The target was the delta subunit of malonate decarboxylase from Acidocella, or possibly one domain of it.

Target sequence: MEQFQIRIEPARPAPGGRRLASLGVNASGNLELLVERSLPPGEAVFDIATAATGFRDLWEAVISDLCARLPVGGLHFSINDGGARPDVVGLRLMQGAALMEQPA

Starting nanobody, numbered sequentially along the chain: QVQLQESGGGLVQAGGSLRLSCAASEHADGVRSAGWFRQAPGKEREFVAAILVFNGITYYADSVKGRFTISRDNAKRTQYLQMSSLKPEDTAVYYCAASRESLVRRDASDYDYWGQGTQVTVSS

Predicted complex (target, then binder):
Amino acid sequence: MEQFQIRIEPARPAPGGRRLASLGVNASGNLELLVERSLPPGEAVFDIATAATGFRDLWEAVISDLCARLPVGGLHFSINDGGARPDVVGLRLMQGAALMEQPA
Amino acid sequence: QVQLQESGGGLVQAGGSLRLSCAASEHADGVRSAGWFRQAPGKEREFVAAILVFNGITYYADSVKGRFTISRDNAKRTQYLQMSSLKPEDTAVYYCAASRESLVRRDASDYDYWGQGTQVTVSS
Repeated sequence: MEQFQIRIEPARPAPGGRRLASLGVNASGNLELLVERSLPPGEAVFDIATAATGFRDLWEAVISDLCARLPVGGLHFSINDGGARPDVVGLRLMQGAALMEQPA
Repeated sequence: QVQLQESGGGLVQAGGSLRLSCAASEHADGVRSAGWFRQAPGKEREFVAAILVFNGITYYADSVKGRFTISRDNAKRTQYLQMSSLKPEDTAVYYCAASRESLVRRDASDYDYWGQGTQVTVSS
């Protein structure tokens, strides 16, 4: 198991008012995600615990690509990854961000 | 109301080890971050370590990295601070802390609940 943090600043502020969302499952090929609106609106943080070692650069690439396309500022993503492939990672993160766009 | 109680403090020789424990009351199910702070006489309370409840990610002050380990048993609502390679400058009252948010900042003002503290004294 490997763990690390990726911080994105500047980030465009995430719309919506929902303060907390969770989704997914920590199982082989999948990930569990908790998203909290708890940061200043110009930054986002991703705290990753993953079953797969040696993939930090891949996580940085997937997250950087997501943040270039989606406004996630103010959101803290906590991730329990069971070894998800990059497309599943991207999907789960997009789903989490979309949930947080809902009204409070 | 979450109530926190530290234990395990005491006197230890430089280079030694000590394990602190912090137990939380039954109303701690909403806690998302757990941490340790310390305060030496005449100084402000400073961040030592924190752990996220959701995925076990840990944070450490630079002064304790590699020497201290925070851990948590979520089922028991208990957090631990394993201190090793202790130095006289580690002498302080150690406080456990908890928050209803998963915190990335290290300010004492971000924590909602506090214990009463336990004294750790490291002799040369």

All structures and outcomes described here came from computational prediction, and none was measured in the laboratory.

## Mutant I57V

The first replacement, I57V, shortened a side chain in the binder's CDR2. The contacts of I57 were unknown because the starting design could not be placed reliably on the target. The mutant was predicted to bind more tightly and became the parent sequence. V57 rested against target strand residues Q3 and D47, suggesting that the smaller branched side chain let CDR2 settle onto this surface.

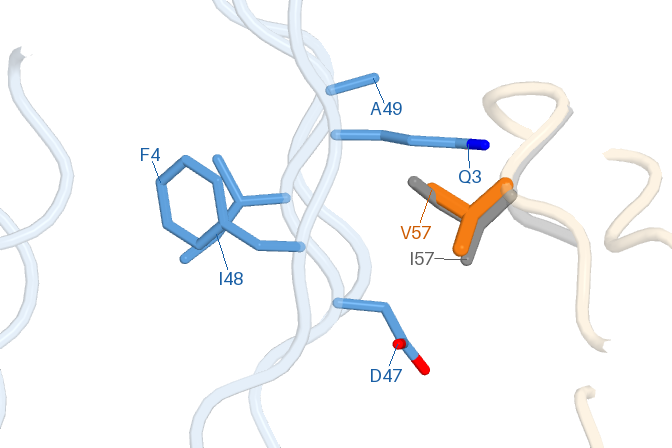
I57V near target residues Q3, D47 and A49, with the old side chain in gray, the new one in orange and the target's residues in blue. Here and below, any dashes link polar atoms that lie close in one sampled model; some don't hold up in repeat predictions, and the text doesn't count them.

## Mutant F54P

F54P replaced a CDR2 phenylalanine that lay against target residues E32, L33, L34 and S78. Predicted affinity fell far behind that of the parent sequence, which was retained. No reliable binding arrangement emerged. Proline probably could not cover the partly hydrophobic patch beneath the aromatic ring, and it may also have distorted the loop.

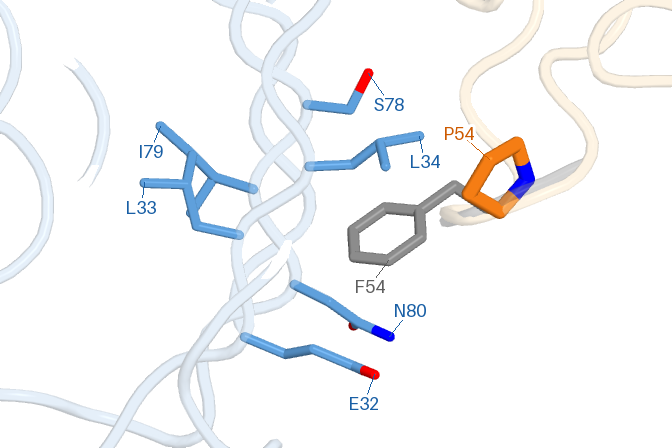
F54P overlaid on the parent's pose, near target residues E32, L33, L34 and S78.

## Mutant L103Y

In CDR3, L103Y replaced a leucine that had no consistent contact with the target. Computed affinity improved, and the replacement was carried forward. Y103 packed against target residues L39, V45 and H76, and binder V57 gained contact with A49. These gains apparently outweighed the loss of a salt bridge from binder E101 to target R19 and of a backbone hydrogen bond from binder S102 to H76. The ring seemed to reach a largely nonpolar patch that leucine had left unused.

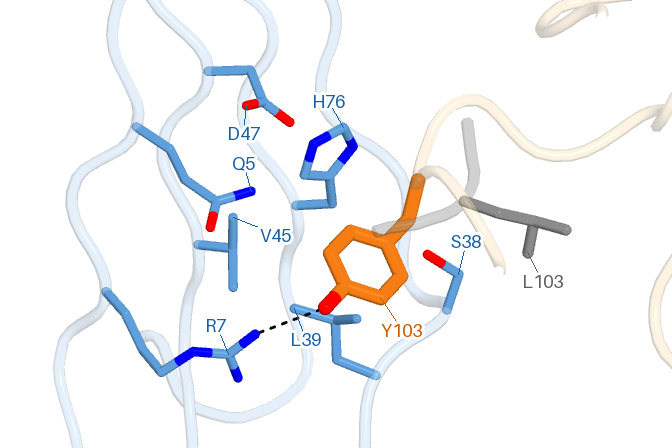
L103Y near target residues L39, V45 and H76.

## Mutant Y103W

Y103W enlarged the ring that sat on target residues L39, V45 and H76. The model suggested a much lower affinity, so tyrosine was kept. W103 left that patch and touched S38 instead. Binder S102 recovered its backbone hydrogen bond to H76, but binder Y59 no longer packed against D47. The indole was probably too broad for the space that tyrosine occupied.

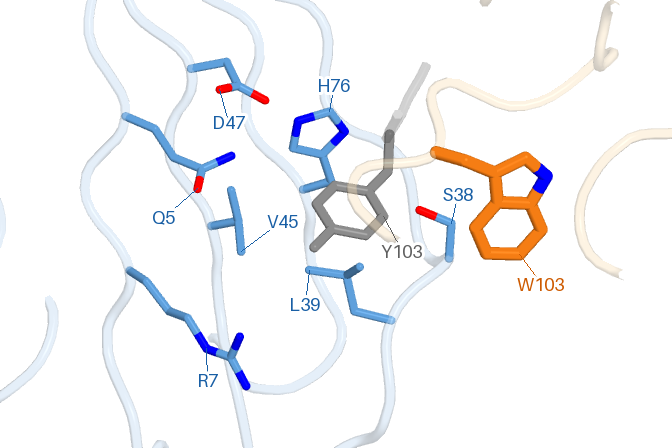
Y103W near target residues S38, L39, V45 and H76.

## Mutant N55S

N55S altered a CDR2 asparagine that hydrogen-bonded to the target backbone at D47 and I79 and packed against A49, I79 and N80. Predicted affinity worsened sharply, and the replacement was discarded. The mutant could not be positioned with confidence. Serine was presumably too short to bridge the two strands as the asparagine amide had done.

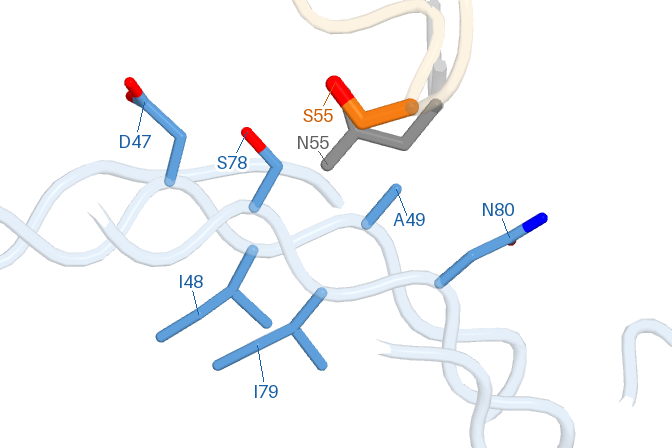
N55S overlaid on the parent's pose, near target residues D47, A49, I79 and N80.

## Mutant L52G

L52G removed a CDR2 side chain that leaned on target D47. The mutant was predicted to bind far more tightly and became the parent sequence. G52 made no persistent target contact, while binder V57 lost its packing against A49 and binder Y59 lost its packing against Q5 and D47. The contacts therefore did not explain the gain, although leucine's shape may have imposed a strain that glycine relieved.

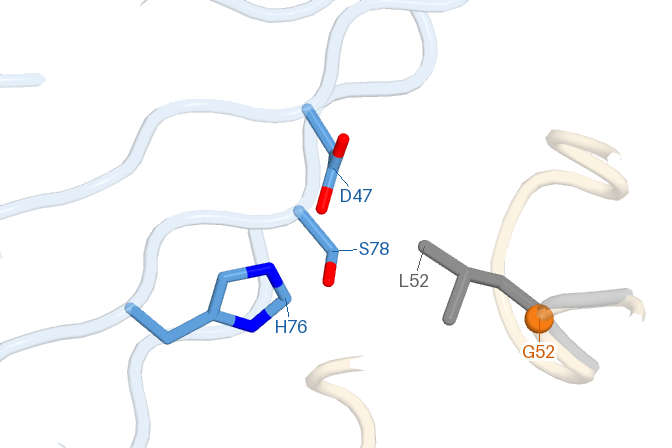
L52G near target residues D47, H76 and S78.

## Mutant S102I

S102I replaced a CDR3 serine whose backbone hydrogen-bonded to target E36. Set against the parent sequence, modelled affinity came out far behind, and serine was retained. The prediction gave no dependable pose. Isoleucine has the same backbone groups, so its bulky nonpolar side chain was the likely obstacle, perhaps crowding the loop away from E36.

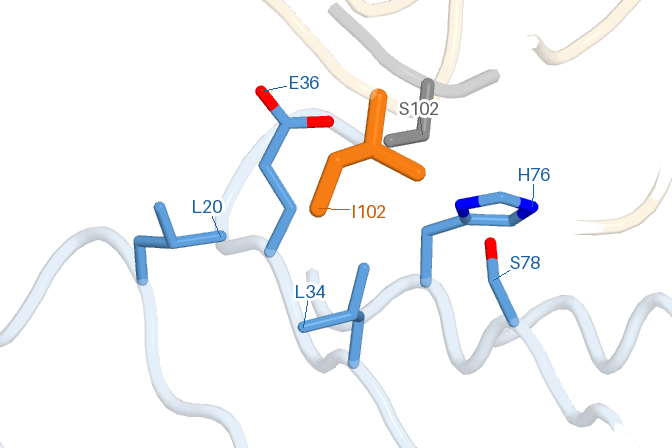
S102I near target residues L34, E36 and H76.

## Mutant E101L

E101L exchanged a CDR3 glutamate, which rested on target loop residue S38, for a hydrophobic residue. Predicted affinity was reduced, and the parent sequence stood. L101 only grazed E36 and S38. Leucine was probably a poorer match for this polar surface, and removing a negative charge near E36 brought no net benefit.

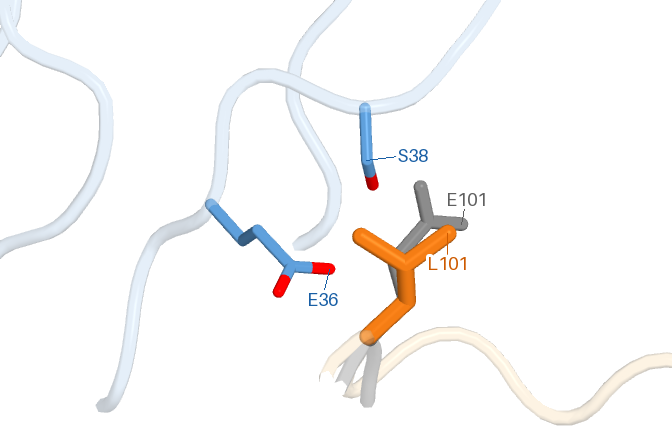
E101L near target residues E36 and S38.

## Mutant Y103I

Y103I substituted an aliphatic side chain for the ring that contacted target residues L39, V45 and H76. The model placed affinity far below that of the parent sequence, so tyrosine again remained. I103 touched the same residues, and binder F54 even gained a backbone hydrogen bond to N80, leaving the loss unexplained by contacts alone. Taken with leucine and tryptophan, the result suggested that the site preferred the particular size and flat shape of tyrosine, and possibly its hydroxyl.

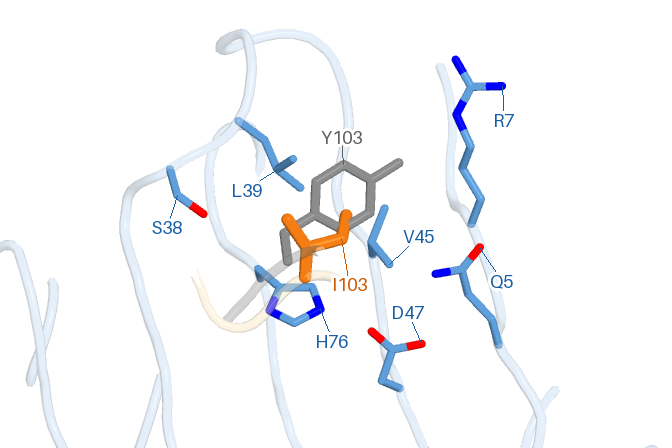
Y103I near target residues R7, L39, V45 and H76.

## Mutant F54N

F54N put a small polar residue in place of the ring covering target residues E32, L33, L34 and S78. Computed affinity dropped steeply, and the replacement was not kept. No credible complex was obtained. Asparagine does not constrain the backbone as proline does, so loss of the large hydrophobic ring was the simplest explanation for both results.

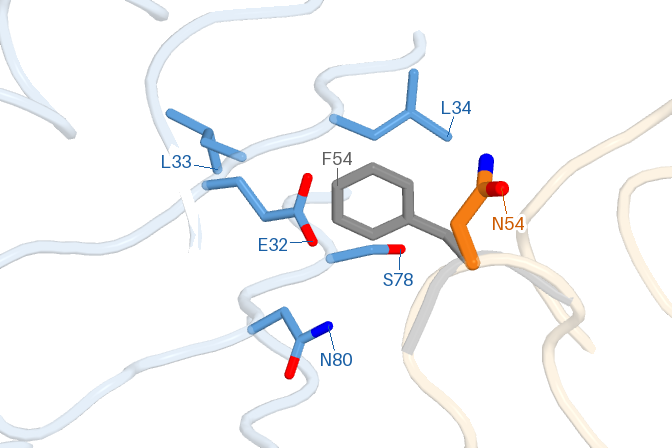
F54N overlaid on the parent's pose, near target residues E32, L33, L34 and S78.

## Mutant G52I

G52I added a side chain at a CDR2 position where glycine had no stable target contact. The mutant was expected to bind more tightly and was adopted as the parent sequence. I52 packed against target D47, as did binder Y59 once more, while binder V57 exchanged its contact with D47 for one with A49. Leucine had also touched D47, so the difference probably lay in shape, with isoleucine, which branches nearer the backbone, filling the space with less strain.

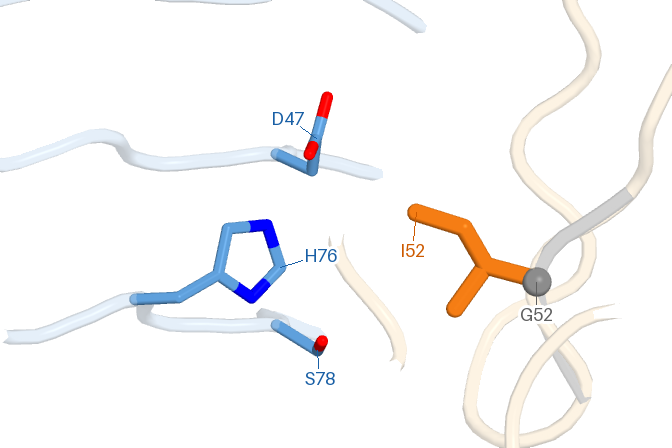
G52I near target residues D47, H76 and S78.

## Mutant V57K

V57K introduced a long, charged side chain where the binder's valine touched target residues Q3 and A49. Predicted affinity came out far behind that of the parent sequence, and valine was kept. The mutant had no well-defined position on the target. Since the start, with isoleucine here, had also lacked one, the site appeared to have room only for a compact residue.

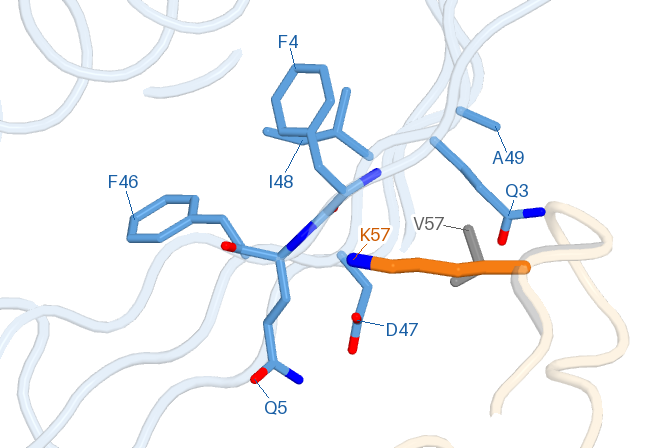
V57K overlaid on the parent's pose, near target residues Q3, D47 and A49.

## Mutant I52Y

I52Y placed an aromatic ring where the binder's isoleucine met target D47. Modelled affinity was severely compromised, and isoleucine remained. No trustworthy pose was found. The series at this position pointed to a restricted space that could be left empty or filled by isoleucine, but suited leucine poorly and could not hold tyrosine.

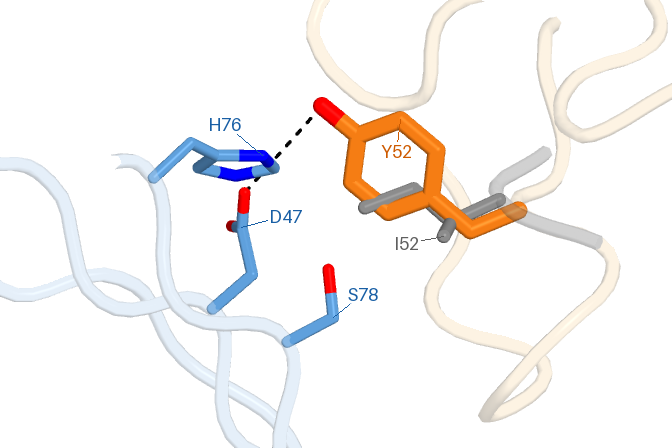
I52Y near target residues D47, H76 and S78.

## Mutant N55D

N55D converted to a carboxylate the binder amide that hydrogen-bonded to the backbone of target D47 and I79 and lay against A49, I79 and N80. The model indicated much weaker binding, and the parent sequence was unchanged. The mutant's placement was uncertain. Aspartate matches asparagine in size, but its side chain cannot normally donate a hydrogen bond and would bring negative charge near D47. Together with serine, it implied that both the reach and the chemistry of the amide mattered.

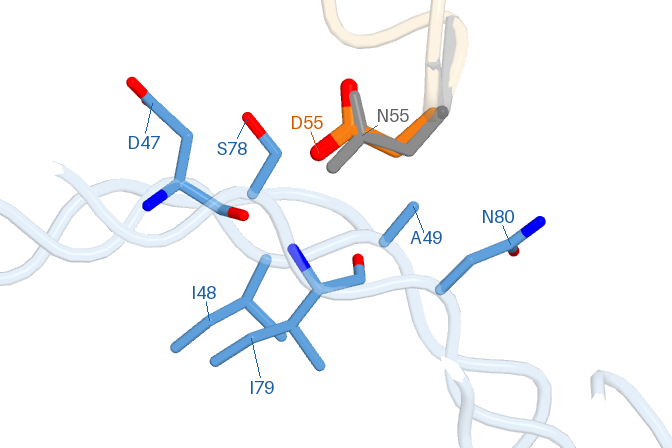
N55D overlaid on the parent's pose, near target residues D47, A49, I79 and N80.

## Mutant V104I

V104I lengthened a CDR3 residue that made no lasting contact with the target. Predicted affinity was roughly maintained, and the parent sequence kept its valine. I104 likewise stayed clear of the target, which probably explained why the extra carbon mattered so little.

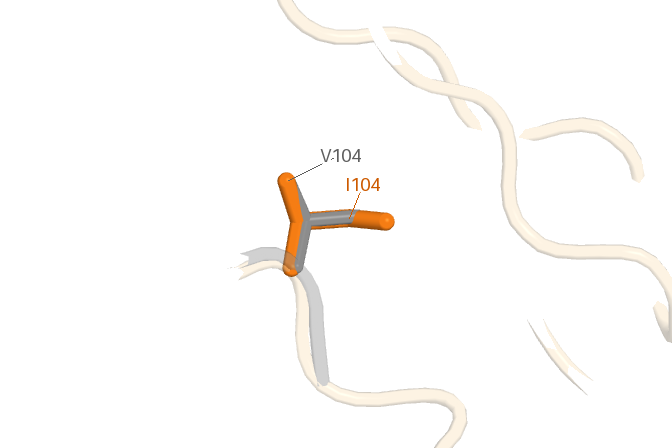
V104I, with no target residue close enough to be drawn.

## Mutant Y59L

Y59L replaced a CDR2 tyrosine that hydrogen-bonded to target residues Q5 and D47 and also packed against D47. The mutant was predicted to bind far less tightly and was set aside. It adopted no convincing pose. Leucine lacks both the hydroxyl and the reach of the ring, so it presumably could not engage these polar strand residues.

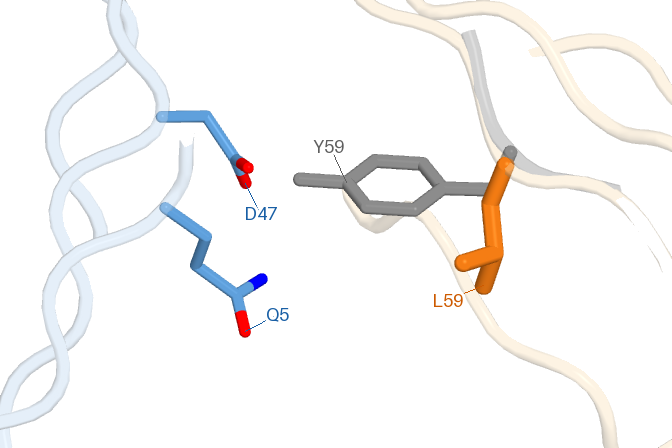
Y59L overlaid on the parent's pose, near target residues Q5 and D47.

## Mutant S102F

S102F replaced the CDR3 serine, which in this parent sequence hydrogen-bonded to target E36 through both its backbone and its side chain. Computed affinity fell far behind, and serine was retained. The complex could not be modelled reliably. Like isoleucine, phenylalanine removed the hydroxyl and added nonpolar bulk beside a carboxylate, and either effect could have accounted for the loss.

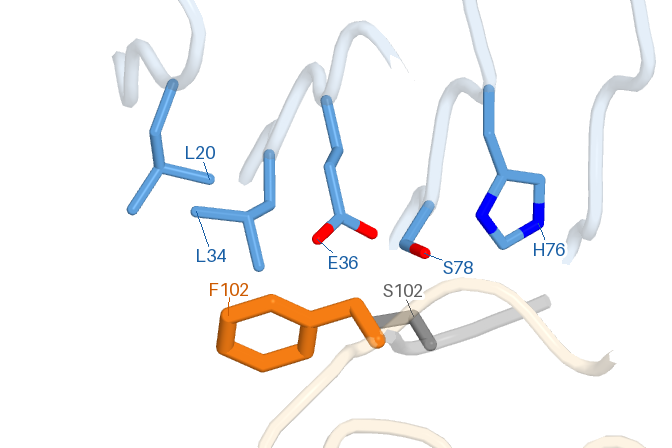
S102F near target residues L34, E36 and H76.

## The resulting design and its interface

The best design carried L52I (reached by way of glycine), I57V and L103Y. It was predicted to bind far more tightly than the starting nanobody, and its interface was modelled with confidence.

Final sequence: QVQLQESGGGLVQAGGSLRLSCAASEHADGVRSAGWFRQAPGKEREFVAAIIVFNGVTYYADSVKGRFTISRDNAKRTQYLQMSSLKPEDTAVYYCAASRESYVRRDASDYDYWGQGTQVTVSS

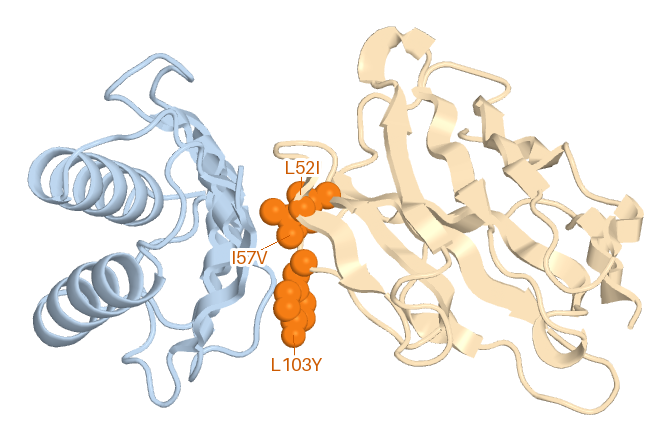
The whole final complex, with the target in pale blue, the binder in pale orange and the side chains that differ from the start as orange spheres.

The predictions favored a CDR2 fitted closely to the target's strands. This called for a large hydrophobic ring at binder position 54 over E32, L33, L34 and S78, an asparagine at 55 bonded to the backbone of D47 and I79, and a tyrosine at 59 bonded to Q5 and D47. Among these, compact branched residues fared best, with isoleucine at 52 against D47 and valine at 57 against Q3 and A49.

In CDR3, the predictions favored glutamate at 101 beside target S38, a small hydrogen-bonding residue at 102 facing E36, and tyrosine at 103, which covered L39, V45 and H76 and in the final model also hydrogen-bonded to R7. Position 104 tolerated a conservative replacement. Further contacts, from binder R32 to L20, T58 to Q3 and R105 to the backbone of S38, were not tested.

The predictions argued against leucine or tyrosine at 52, a longer or charged side chain at 57, and hydrophobic replacements at 101 and 102. They also disfavored giving up the ring at 54, the amide at 55 or either tyrosine, at 59 or 103, even for a residue of similar size or character.